Fitting an antibody to a core-binding domain

A tyrosine on one of the target's helices lies between the two chains of the starting antibody, touched by both. The target is a core-binding (CB) domain-containing protein from Burkholderiales, possibly just one domain of it. All structures and binding effects here come from prediction, with no laboratory measurement behind them.

Target: MGQHIRLTSREIAYFTYLTDIEPVGIKTLDDLDAYIRRCKRHYWGHSPQTRQLHRLIDEALASCMASIQASA

Starting antibody Fv: VH: QVQLVQSGAEVQKPGASVKVSCKASGYTFTGFIMNWVRQATGQGLEWMGWMYPKDGITGYAQKFQGRVTLTRNTSISTAYMELTSLRSEDTAVYYCATLGPDDSGYPGLLAYWGQGTLVTVSS VL: DIQLTQSPSSLSASVGDSVTITCRASQGISNLLAWYQQRPGKVPEVLIYAASNLYSGVPSRFSGSGSGTDFTLTISSLQPEDVATYYCQKLSTRPSTFGQGTRLEIK

Numbering runs sequentially along each chain. Antibody residues are marked heavy or light, and unmarked residues belong to the target, including that tyrosine, Y17. Each design is compared with the parent, the best design up to that point.

Q: Heavy P107, in CDR-H3, nestles against A13, Y14 and Y17. What does P107K do?

A: It brings a large predicted loss, and the complex cannot be modelled with confidence. Lysine probably suits this helix face poorly, since it trades a compact ring that stiffens the loop for a long, charged chain.

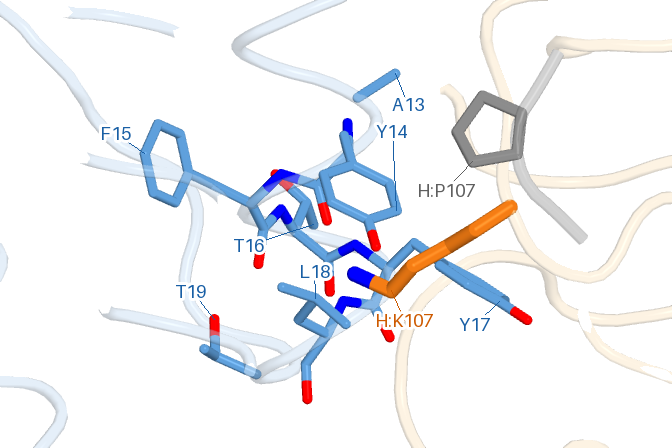
Heavy P107K overlaid on the parent's pose near target A13, Y14 and Y17, with the old side chain gray, the new one orange and the target blue. Dashes in these pictures mark polar contacts in a single prediction; some don't hold up in repeat predictions, and the text doesn't count them.

Q: In CDR-H2, heavy W50 rests on L56 and heavy T58 grazes Q52. How does W50F/T58W fare?

A: The pair is expected to enhance affinity and becomes the parent. Heavy F50 keeps the L56 contact, heavy W58 makes a backbone hydrogen bond with Q52, and heavy I57 now also reaches R55. The loop may sit closer to this helix, though neither mutation can be credited alone.

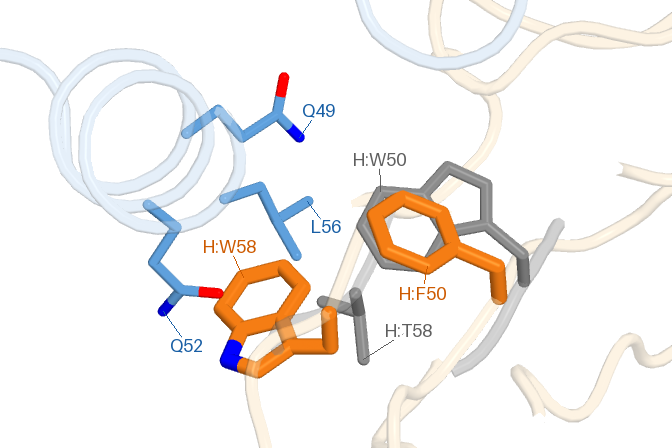
Heavy W50F/T58W beside target Q49, Q52 and L56.

Q: Heavy F50 touches L56, while heavy I57 lies across Q52, R55 and L56. What about F50W/I57E?

A: Predicted affinity decreases sharply, leaving no reliable pose. Tryptophan was accommodated here at the start, so suspicion falls on glutamate, whose charge would sit against nonpolar L56. The pairing leaves that unproven.

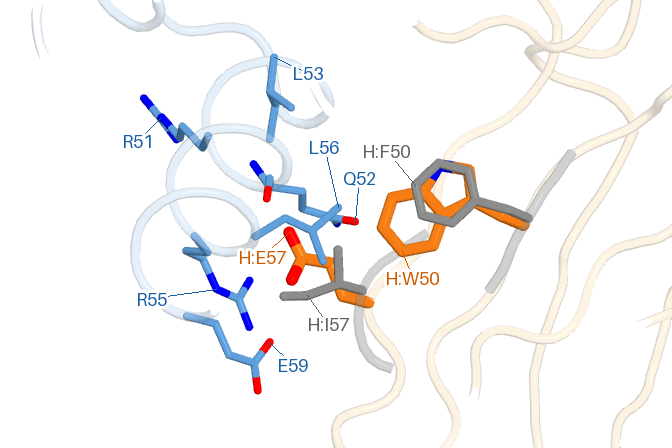
Heavy F50W/I57E overlaid on the parent's pose near target Q52, R55 and L56.

Q: Heavy F50 meets L56, and heavy Y106 in CDR-H3 leans on R10 and A13. What follows from F50V/Y106F?

A: The design ranks far worse, with no dependable placement on the target. Valine may be too short to reach L56, or the tyrosine hydroxyl may matter; this design cannot separate the two.

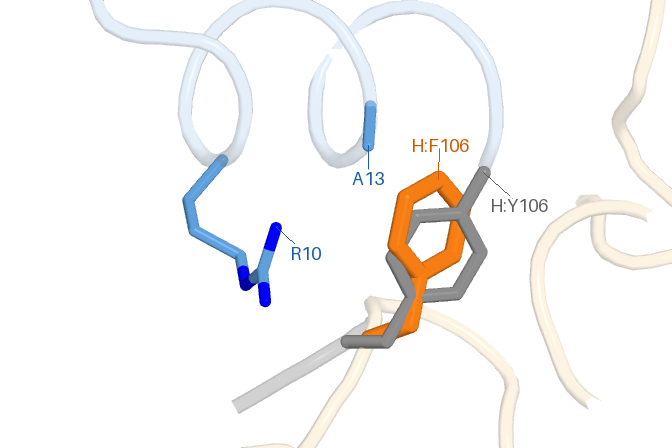
Heavy Y106F, from the paired design, overlaid on the parent's pose near target R10 and A13.

Q: Heavy Y52 in CDR-H2 also presses on L56. What happens with Y52R?

A: A steep predicted loss follows, and the binding mode is uncertain. Although acidic E59 is nearby, arginine likely makes a poor substitute for an aromatic ring against leucine.

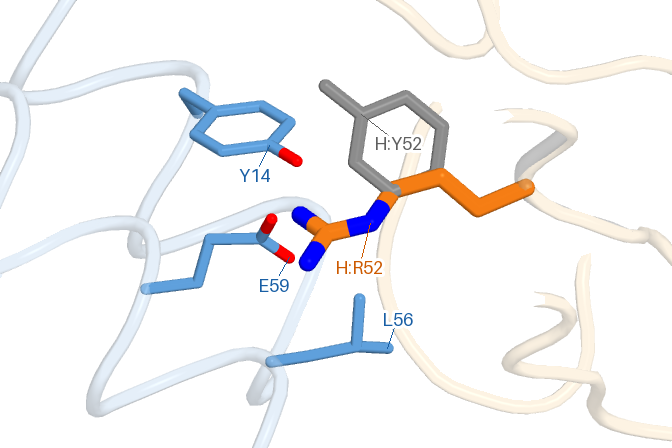
Heavy Y52R overlaid on the parent's pose near target Y14, L56 and E59.

Q: Heavy Y106 contacts R10 and A13. What does Y106F do by itself?

A: Predicted affinity increases, and this design takes over as parent. Heavy F106 keeps A13 but gives up R10, so the contacts do not explain the gain. The result does point to heavy F50V as the likely trouble in the earlier pair.

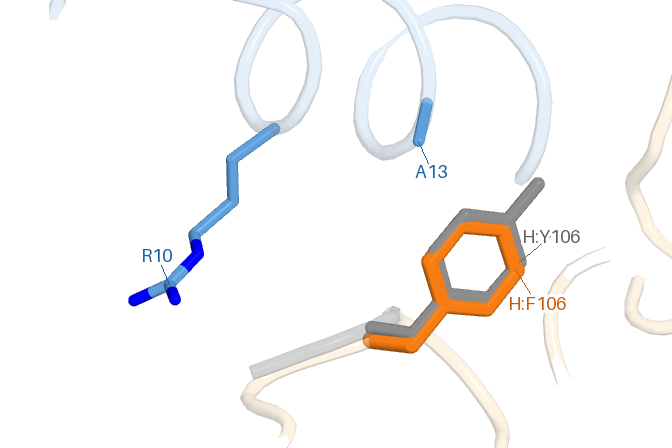
Heavy Y106F beside target R10 and A13.

Q: Heavy G108 in CDR-H3 only brushes Y17. How does G108L compare?

A: It is expected to reduce affinity greatly, and no trustworthy pose emerges. There may be no room for a side chain, or the loop may need a backbone shape that glycine readily adopts.

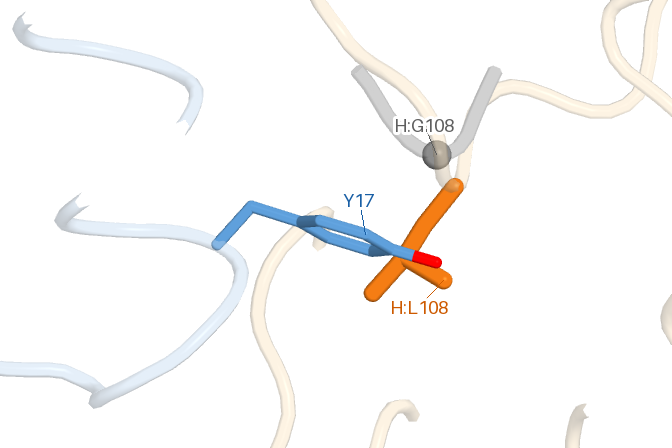
Heavy G108L overlaid on the parent's pose near target Y17.

Q: Heavy I33 in CDR-H1 sits against Y17, and heavy Y52 against L56. What comes of I33L/Y52G?

A: The pair ranks much worse and yields no convincing complex. Glycine removes an entire ring from beside L56, a plausible cause, but leucine's different branching could also disturb the fit at Y17.

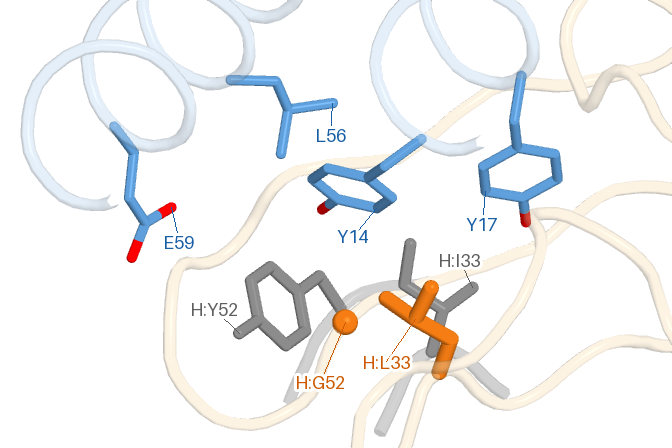
Heavy I33L/Y52G overlaid on the parent's pose near target Y17 and L56.

Q: Heavy P107 still contacts A13, Y14 and Y17. How does P107W fare?

A: The predicted loss is large, and the pose is unreliable. With both lysine and tryptophan faring poorly, this spot appears to need proline's small size or its hold on the backbone.

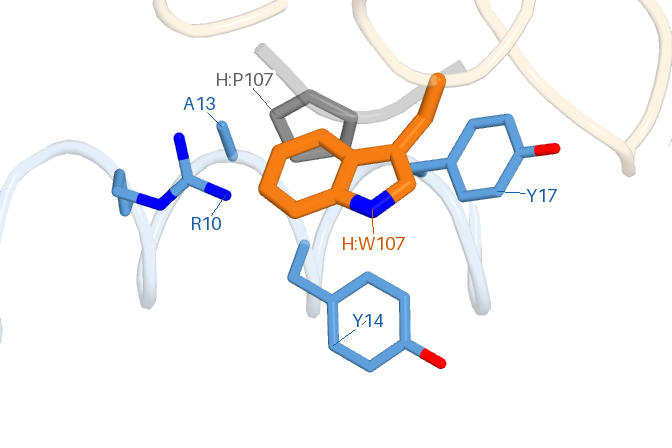
Heavy P107W beside target A13, Y14 and Y17.

Q: Light S92 in CDR-L3 hydrogen-bonds to D20, on a target loop. What is the effect of S92V?

A: Predicted affinity falls steeply, with no clear binding mode. Valine has no hydroxyl, so it would likely crowd the carboxylate while removing one of its partners.

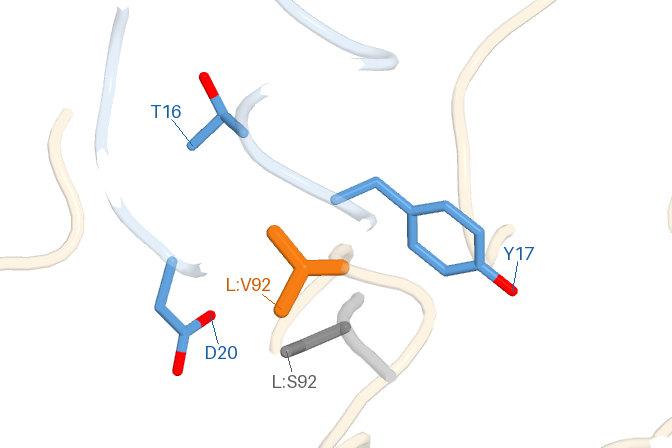
Light S92V overlaid on the parent's pose near target T16, Y17 and D20.

Q: Heavy I57 covers Q52, R55 and L56, and light L32 in CDR-L1 touches T16 and Y17. What about heavy I57F/light L32F?

A: This design ranks far worse. Heavy F57 keeps the same partners, while light F32 contacts A13 and T16 but loses Y17. Light T93 gains a hydrogen bond to the Y17 backbone. Poorer packing around Y17 may outweigh that bond, though either ring could be responsible.

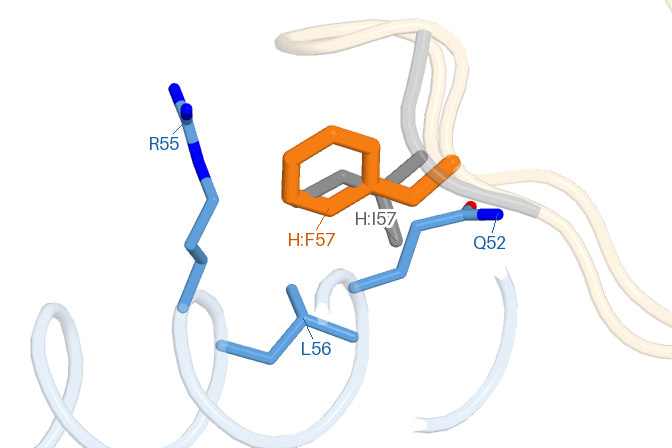
Heavy I57F, from the paired design, beside target Q52, R55 and L56.

Q: Heavy D55 in CDR-H2 sits near the like-charged E59, and light R94 in CDR-L3 stretches across L18, T19, D20, Y43 and L53. What does heavy D55P/light R94K do?

A: It is expected to reduce affinity severely, and the docking becomes uncertain. Any relief of charge repulsion may be outweighed by proline distorting the loop, or by lysine lacking arginine's broad, flat tip.

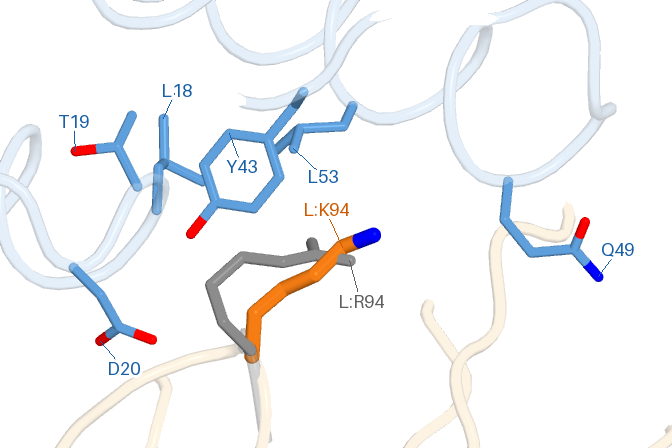
Light R94K, from the paired design, beside target L18, T19, D20, Y43 and L53.

Q: Heavy Y52 rests on L56. What happens when Y52F removes its hydroxyl?

A: The result is a large predicted loss. Heavy F52 hardly reaches L56. Heavy W58 loses its bond with Q52, light T93 its packing on L18, and light R94 its contact with Y43, although light T93 gains a bond to the Y17 backbone. The whole antibody seems to shift. Together with the arginine and glycine designs, this suggests that both ring and hydroxyl help seat it.

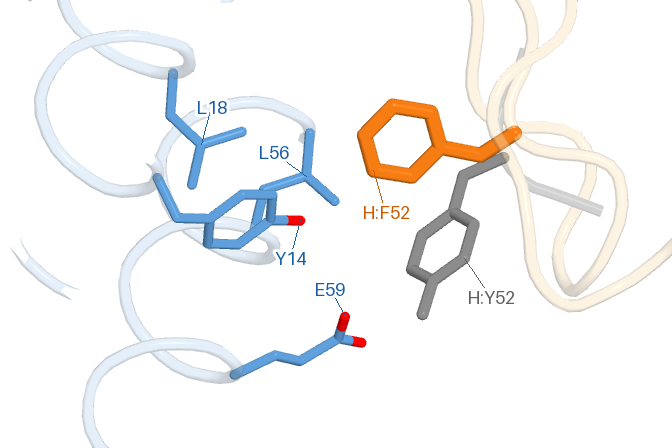
Heavy Y52F beside target Y14, L18, L56 and E59.

Q: Light K90 in CDR-L3 forms a salt bridge with D20. How does K90I turn out?

A: Predicted affinity decreases greatly, and no credible pose remains. Isoleucine cannot balance the aspartate's charge, which is the likely cost.

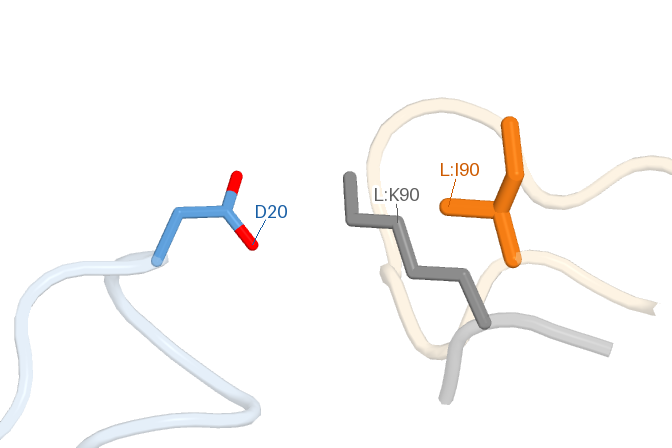
Light K90I beside target D20.

Q: Light T93 in CDR-L3 lies against Y17 and L18, bonding backbone to backbone with Y17 and also to the L18 backbone. What does T93I change?

A: It ranks much worse, without a well-defined complex. Isoleucine keeps threonine's branching but is larger and lacks the hydroxyl, so it probably forfeits the bond to L18 and crowds the end of the helix.

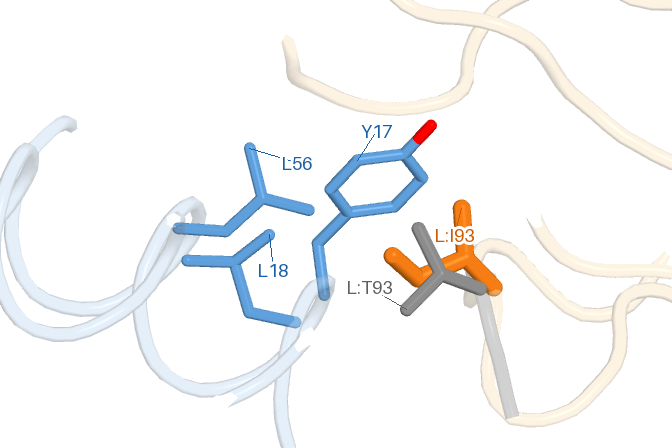
Light T93I beside target Y17, L18 and L56.

The best design overall carries heavy W50F/T58W/Y106F and the original light chain. It ranks far better than the start, and its interface is modelled with confidence.

Final sequence: VH: QVQLVQSGAEVQKPGASVKVSCKASGYTFTGFIMNWVRQATGQGLEWMGFMYPKDGIWGYAQKFQGRVTLTRNTSISTAYMELTSLRSEDTAVYYCATLGPDDSGFPGLLAYWGQGTLVTVSS VL: DIQLTQSPSSLSASVGDSVTITCRASQGISNLLAWYQQRPGKVPEVLIYAASNLYSGVPSRFSGSGSGTDFTLTISSLQPEDVATYYCQKLSTRPSTFGQGTRLEIK

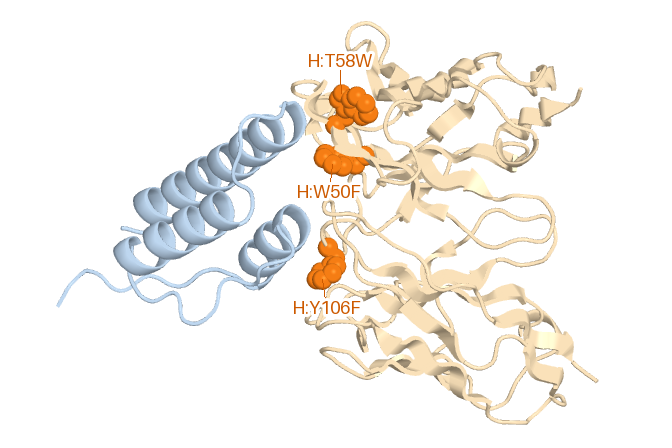
The final complex, with the target pale blue, the antibody pale orange and the side chains changed from the start as orange spheres.

Around Y17, the predictions favor compact nonpolar residues: heavy I33, heavy P107 and light L32, with glycine at heavy 108 and phenylalanine at heavy 106 against A13. On the helix bearing L56, they favor heavy F50, Y52 and I57, with heavy W58 bonding to Q52 through its backbone. Heavy F50 and W58 are supported only as a pair. Heavy K54 also forms a salt bridge with E59, though its importance is untested.

Near L18 and D20, the preference is for polar partners: a positive charge at light 90, small hydroxyl side chains at light 92 and 93, and probably arginine at light 94. The predictions argue against making those hydrogen-bonding or charged residues nonpolar, enlarging heavy 107 or 108, putting a charge against L56, or removing the hydroxyl of heavy Y52.